# Nanobody substitutions against RNase P component 4

The target is RNase P component 4: MPERSRNKPEWQIRIAKERIDILFSEAVKTKDTHLRKRYMRLAKKIGMRYNVRLGEKKRLFCSHCFHYFGAEAKRRLKNGKIVIACPGCKRIARQVYK

Starting nanobody, numbered sequentially: QVQLVESGGGLVQAGGSLRLSCTASGRTSSIKEMAWFRQAPGKERDRVSAILTLFDDTWYHDSVKGRFTISRDNAKNTVYLQMNSLKPEDTAVYYCAAKRSLRVDDEEDYDYWGQGTQVTVSS

This is the structural model for those sequences.
């Protein structure tokens, strides 16, 4: 059976989680849209490399163009899902309402 | 459950300042967002400001941007609304609200509400 990213040392996973949190915190601080997208892309790459799930953090960016969806994002409930018109790529993001 | 208690309301002259506090108790770890709403007599209740608990990202209604600041003290489970340069139009009952779901702006999606605190701005 092929091996997948199993057995990452706990210290690597801990650092990956810390780096992801830092990227989201920095995205909140800046108003530079390009920088925010770069931080979201990097956070996803780190999560994939170290098998760290983003969880609720996935709700904070567009899955297509990585535009940051902060507290300023306009969210609507429609047919049991959260609907966001992405300001970056204009696609409609749909997220499961928990 | 979660209980929310507001304080800090009162009477102030136009141009003055007030700081509202909202302290949460109970199962507060489930809260993903806290917000301030206000309702003037005869009007609908409107969302004034919000703060996401995950990274303290904030939102402000255009009518209060630059005058109001929302902040959070996680150790005290308390959210503050610093209201500066107050206008008579800011007169309302201010409500603290919280929700367990990240993402919805409508008041129907807030799970917990405080009792409200009156803010009156005289001209």
């Amino acid at each position: 059976m092929p091996e997948r990213s199993r057995n990452k040392p706990e210290w690597q996973i801990r650092i990956a989680k810390e780096r992801i949190d830092i990227l989201f915190s920095e995205a909140v601080k800046t108003k530079d849209t390009h920088l925010r997208k770069r931080y979201m892309r990097l956070a996803k790459k780190i999560g994939m490399r170290y098998n760290v799930r983003l969880g609720e953090k996935k709700r904070l960016f567009c899955s297509h163009c990585f535009h940051y969806f902060g507290a300023e994002a306009k969210r609507r409930l429609k047919n049991g899902k959260i609907v966001i018109a992405c300001p970056g790529c204009k696609r409609i993001a749909r997220q499961v309402y928990k | 459950q979660v209980q929310l208690v507001e304080s800090g309301g009162g009477l102030v002259q136009a141009g003055g300042s007030l700081r509202l506090s909202c302290t949460a108790s109970g199962r507060t770890s489930s809260i993903k967002e806290m917000a301030w709403f206000r309702q003037a007599p005869g009007k609908e209740r409107d969302r004034v400001s919000a703060i996401l608990t995950l990274f303290d990202d904030t939102w402000y209604h255009d009518s209060v941007k630059g005058r109001f600041t929302i902040s959070r003290d996680n150790a005290k489970n308390t959210v503050y609304l610093q209201m500066n340069s107050l206008k008579p139009e800011d007169t309302a009952v201010y409500y603290c609200a919280a929700k367990r779901s990240l993402r919805v702006d409508d008041e129907e999606d807030y799970d917990y509400w405080g009792q409200g605190t009156q803010v009156t701005v005289s001209s």

All structures and binding effects here were computed rather than measured, and may be mistaken.

## Candidate 1

With D57Y and L102F in the nanobody, predicted affinity fell sharply. D57, in CDR2, had hydrogen-bonded to the target's Y68 and A71 backbone, while L102, in CDR3, had rested against target R59. No reliable pose emerged, perhaps because tyrosine could not reproduce the compact aspartate's bonds. The starting design remained the parent.

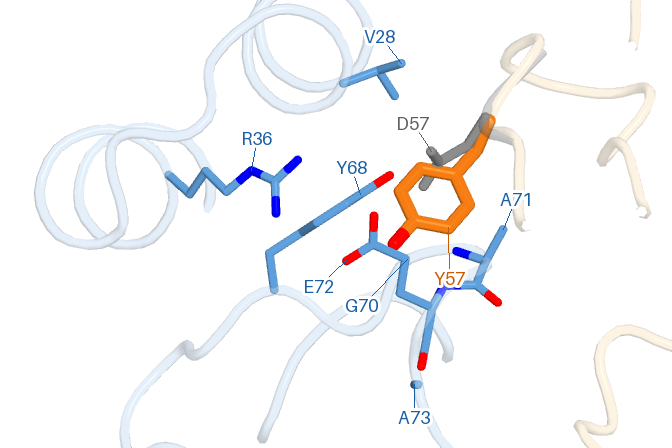
D57Y overlaid on the parent's pose near target V28, Y68 and A71, with the old side chain gray, the new one orange and target residues blue. Only one of the repeated predictions is pictured each time, with dashes for its possible hydrogen bonds; some don't hold up in repeat predictions, and the text doesn't count them.

## Candidate 2

L52R, S101G and R103K together scored above the parent. Leucine 52 had packed only on target A71; arginine kept that contact and added hydrogen bonds to the target's F69 and G70 backbone, as suits a long side chain rich in donors. Position 103 moved from the target's like-charged R75 and from I82 to its Y97 and K98, while 101 stayed peripheral. Nanobody D109 also gained a hydrogen bond to target Y97. The credit could not be divided, and all three substitutions were carried forward.

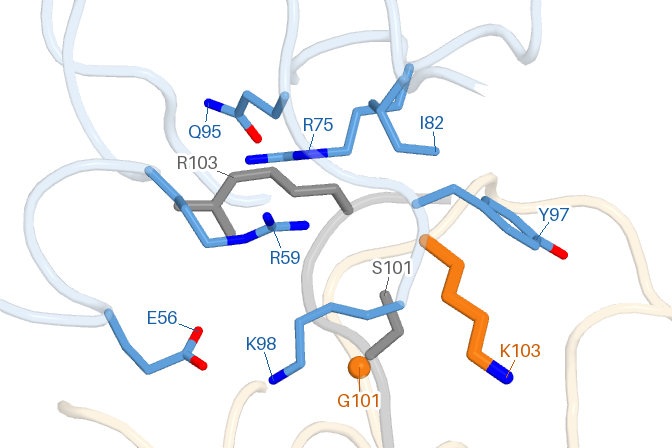
R103K and S101G with target R75, I82, Y97 and K98.

## Candidate 3

D56E with T58L was predicted to be severely damaging and was dropped. The original CDR2 residues had only grazed target V28 and A71, respectively. Such slight contacts did not explain why the candidate could not be placed with confidence.

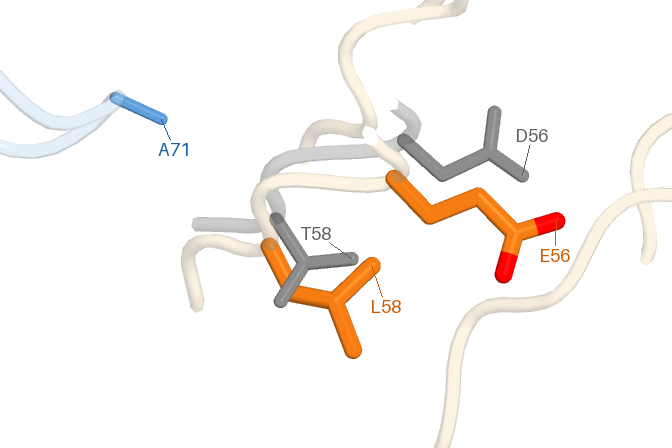
D56E and T58L near target A71.

## Candidate 4

Computed binding went down steeply with D57W and L102Y, so the parent stood. L102 had only brushed the target, whereas D57 had held two hydrogen bonds and packed on target V28, G70 and A71. The pose became uncertain, possibly because tryptophan was too bulky for that polar site.

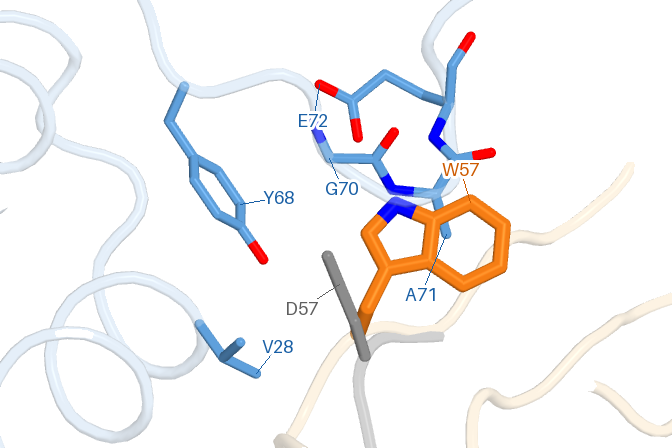
D57W superimposed on the parent's pose beside target V28, Y68, G70 and A71.

## Candidate 5

F55D and D105E were expected to enhance affinity, and both were retained. F55 had lain against the target's D21, F24, S25 and K57. The smaller aspartate packed on target F24, V28 and L60 and hydrogen-bonded to Y68, which lost its bond to nanobody D57 but gained one to nanobody R52.

In CDR3, D105 had barely reached target A73. E105 packed on the target's K74 and R76 and formed a backbone-to-backbone hydrogen bond with R75. A longer acid plausibly suited this basic stretch, although either substitution could have driven the gain.

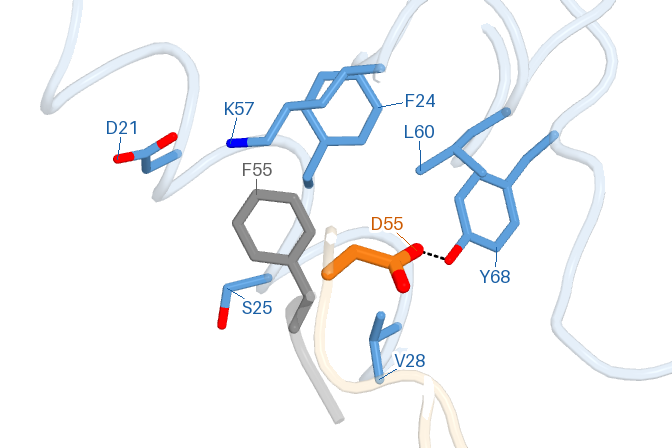
F55D among target D21, F24, S25, V28, K57, L60 and Y68.

## Candidate 6

Predicted affinity rose with E33F and the reversion G101S, giving a new parent. Neither position had made steady contact before. Now F33, in CDR1, packed on target A71, and S101 on target Y97. Nanobody V104 exchanged packing on target R76, L77 and I82 for a backbone hydrogen bond with R75. Covering alanine with a nonpolar ring may have helped, but was not tested alone.

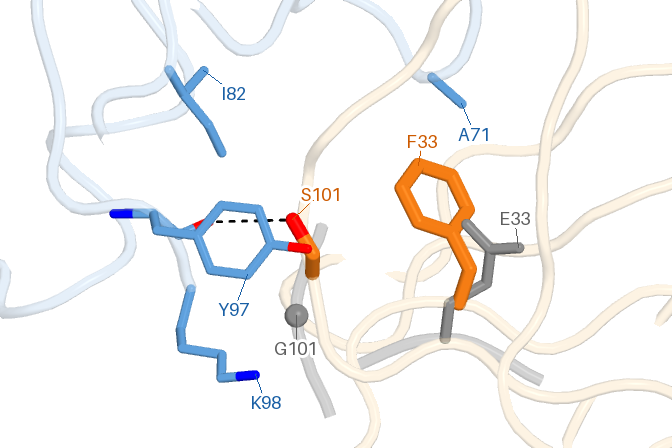
G101S and E33F with target A71, I82, Y97 and K98.

## Candidate 7

D55F plus T58P scored far below the parent and was set aside, with no dependable pose. D55 had hydrogen-bonded to target Y68, while T58 had scarcely touched target A71. Phenylalanine had been accommodated at 55 in earlier designs, so proline's restriction of the CDR2 backbone may have mattered alongside the loss of aspartate.

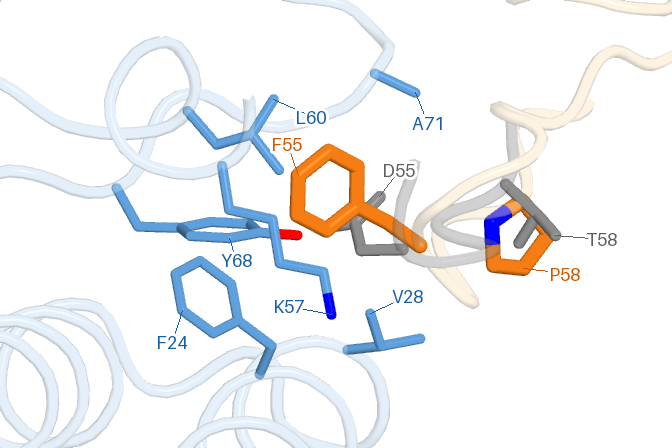
D55F and T58P laid onto the parent's pose near target V28, L60, Y68 and A71.

## Candidate 8

K99S alone was predicted to be advantageous and was adopted. Neither lysine nor serine at this CDR3 position touched the target steadily. Elsewhere, nanobody R100 and K103 gained packing on target K98 and R75, respectively, while nanobody K32 traded its salt bridge with target E56 for packing and V104 lost its backbone bond. These mixed shifts gave no clear explanation, though an indirect effect on loop shape was possible.

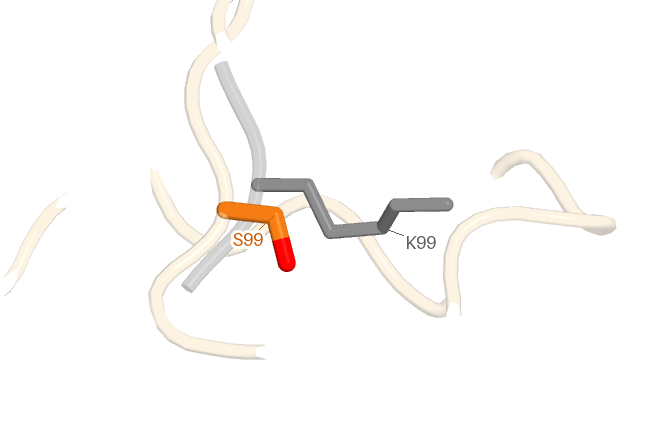
K99S, with no target residue close enough to be drawn.

## Candidate 9

Combining D55F, T58P and E105Y was expected to reduce affinity greatly, and the parent was kept. Besides repeating candidate 7's changes, this removed the acid that had packed on target K74 and R75. No trustworthy pose was found, and tyrosine's share of the loss was unknown.

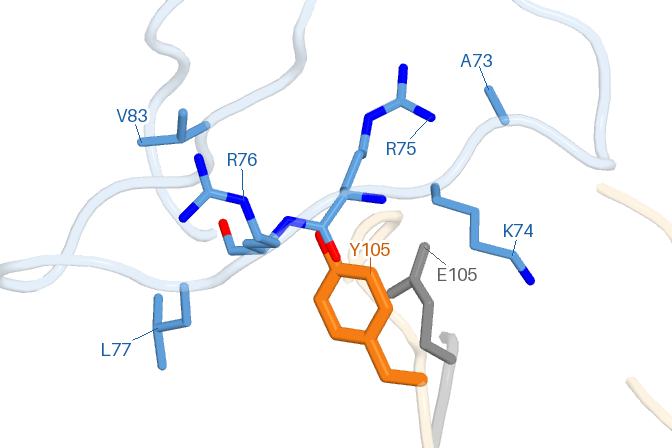
E105Y overlaid on the parent's pose beside target K74, R75 and R76.

## Candidate 10

K103T on its own sent computed binding sharply down and was discarded. Lysine had stretched across the target's R75, R76, L77 and I82; threonine reached only R75. Nanobody K32 regained its salt bridge to target E56, while nanobody R100 lost its packing on target K98. The result suggested that 103 needed a long, flexible side chain to cover this partly hydrophobic surface.

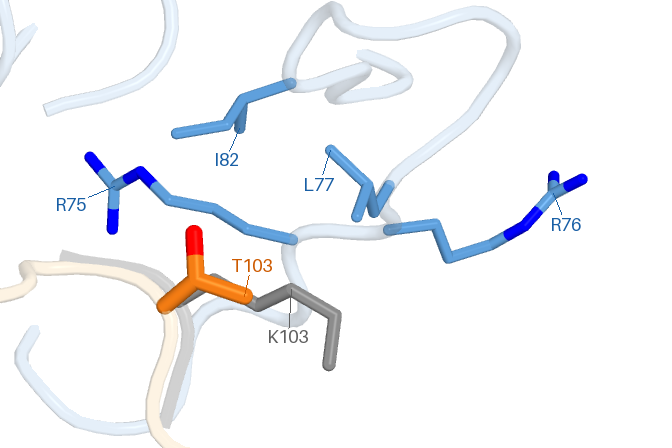
K103T with target R75, R76, L77 and I82.

## Candidate 11

R52L, K103F and E105R ranked well below the parent in predicted affinity and were not kept. Leucine could not make R52's hydrogen bonds to target Y68, F69 and G70, phenylalanine lacked K103's flexibility, and arginine reversed the charge beside target K74 and R75. Any of these might have left the pose unresolved.

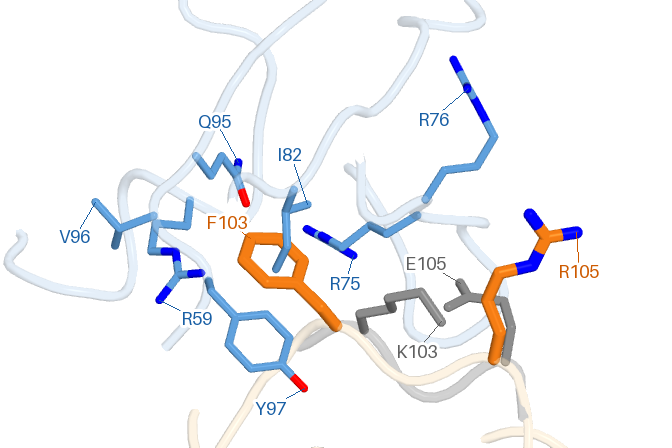
K103F and E105R superimposed on the parent's pose near target R75, R76 and I82.

## Candidate 12

Predicted affinity fell heavily with R52G and D55E, leaving the parent unchanged. Both original side chains had hydrogen-bonded to target Y68 and packed on target L60. Glycine removed one, and glutamate lengthened the other while preserving its charge. Disturbing this shared site probably explained the lack of a credible pose.

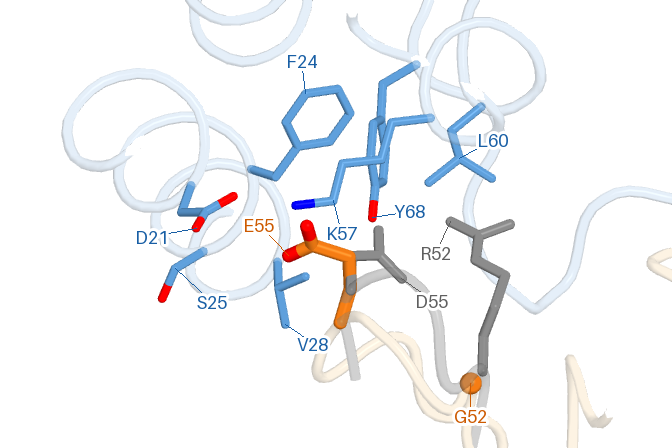
R52G and D55E laid onto the parent's pose near target V28, L60 and Y68.

## Candidate 13

R52Y, D55P and L102R were together predicted to be highly damaging and went no further. Both partners of target Y68 were replaced again, and a positive charge went where L102 had packed on the target's R59, L60 and R75. Without a convincing pose, lost hydrogen bonds, backbone strain and repulsion all remained possible causes.

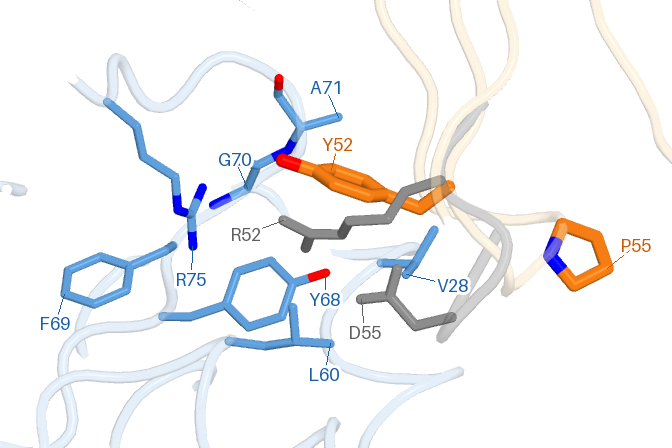
R52Y and D55P overlaid on the parent's pose near target L60, Y68, F69 and G70.

## Candidate 14

The D56I and D57L pair scored far below the parent, which was retained. D56 had been marginal, but D57 had still hydrogen-bonded to the target's A71 backbone, despite the like-charged E72 nearby. Leucine's side chain could make no such bond. As with tyrosine and tryptophan at 57, no firm pose resulted, hinting that a small polar residue mattered there.

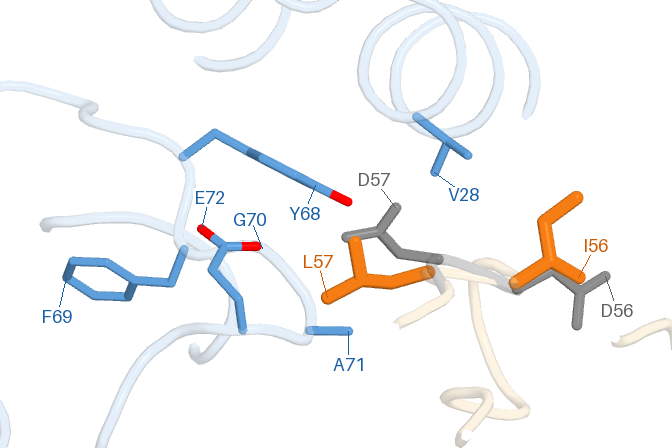
D57L and D56I superimposed on the parent's pose near target V28, A71 and E72.

## Candidate 15

With F33Y, T58S and K103Y, computed binding went down a long way, and the set was rejected. The first two were conservative changes beside target A71. The third put a rigid ring in place of the lysine spanning target R75, R76, L77 and I82, making it a plausible but unproven cause of the uncertain placement.

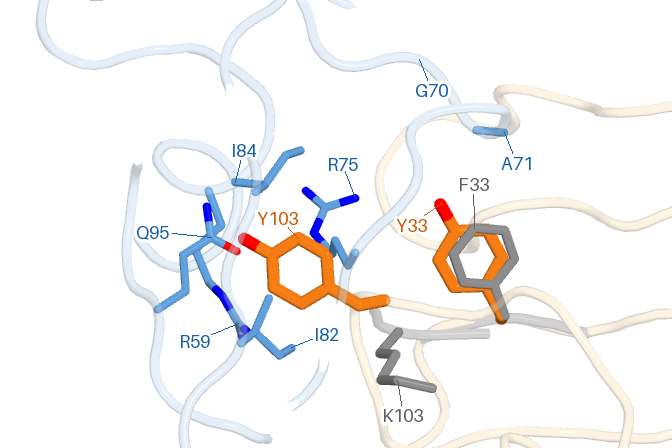
K103Y and F33Y laid onto the parent's pose near target A71, R75 and I82.

## Candidate 16

R52I, K103F and E105Y were expected to reduce affinity drastically, so the parent stayed. The substitutions removed R52's hydrogen-bond donors, K103's flexible chain and E105's charge near target K74. The pose was unreliable, suggesting that hydrophobic bulk could not replace these features together.

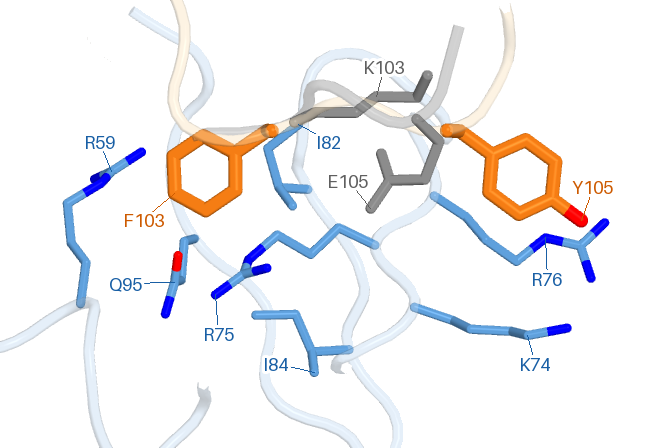
K103F and E105Y with target K74, R75, R76 and I82.

## Candidate 17

L102V with E105P caused a large fall in predicted affinity and was not carried forward. Valine shortened the side chain that had packed on target R59, L60 and R75. Proline removed both the acid and the backbone NH at 105, which had hydrogen-bonded to the target's R75 backbone. Either could have accounted for the absence of a settled pose.

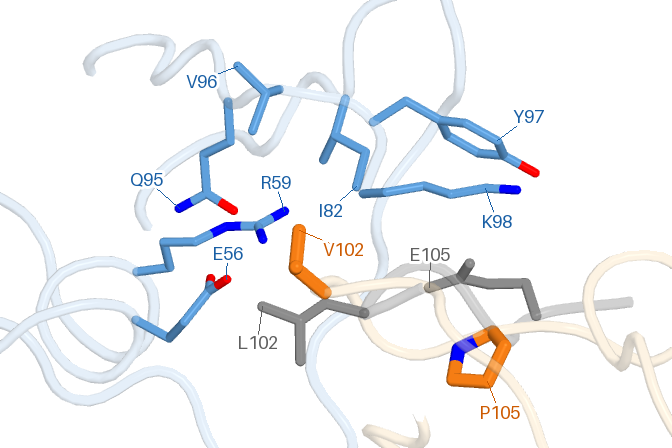
L102V and E105P overlaid on the parent's pose near target R59, I82 and Y97.

## Candidate 18

D56E, W59Y and E105K scored far below the parent and were dropped. Position 56 still grazed target V28, and Y59 packed on target E72 as tryptophan had. K105, however, lost the glutamate's packing and hydrogen bond and sat near the target's like-charged K74. Charge reversal was the likeliest cause, though it was not isolated.

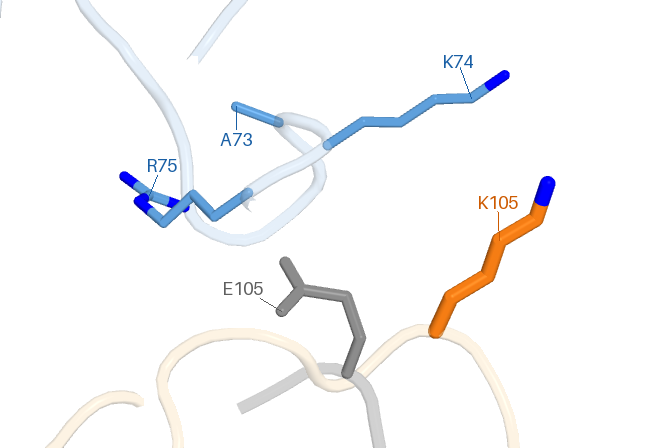
E105K beside target A73, K74 and R75.

## What the predictions favor

Candidate 8 was the best overall, with a confidently modelled interface and predicted binding far above the start. It carried E33F, L52R, F55D, K99S, R103K and D105E.

Final sequence: QVQLVESGGGLVQAGGSLRLSCTASGRTSSIKFMAWFRQAPGKERDRVSAIRTLDDDTWYHDSVKGRFTISRDNAKNTVYLQMNSLKPEDTAVYYCAASRSLKVEDEEDYDYWGQGTQVTVSS

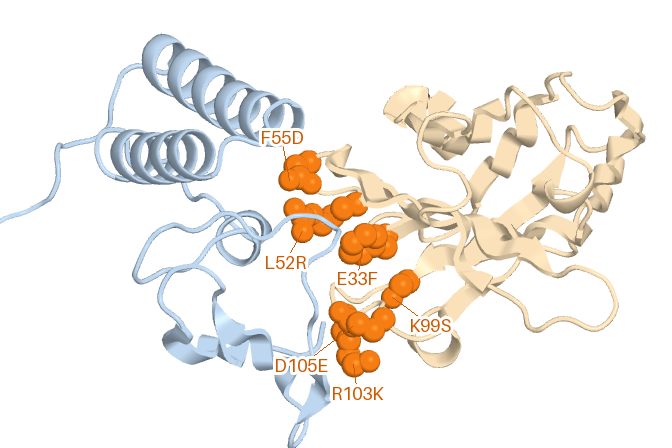
The final complex, with the target pale blue, the nanobody pale orange and side chains differing from the start as orange spheres.

Against the target's Y68–A71 loop, the predictions favored hydrogen bonding from CDR2: arginine at 52 for Y68 and the F69 and G70 backbone, and short acids at 55 and 57 for Y68 and the A71 backbone, respectively. Nonpolar packing surrounded this site, with nanobody F33 on target A71, L54 on target L60 and W59 on target E72.

In CDR3, they favored leucine at 102 against target R59, L60 and R75, a long, flexible lysine at 103 reaching target L77 and I82, and glutamate at 105 beside target K74 and R75. Serine was preferred over lysine at 99, despite making no steady contact.

Only the choices at 99 and 103 were tested singly, so the rest are less certain. The predictions argued against shortening 103 to threonine and, more tentatively, against rings at 103, bulky or hydrophobic residues at 57, replacing R52, a positive charge at 105, and proline at 55, 58 or 105.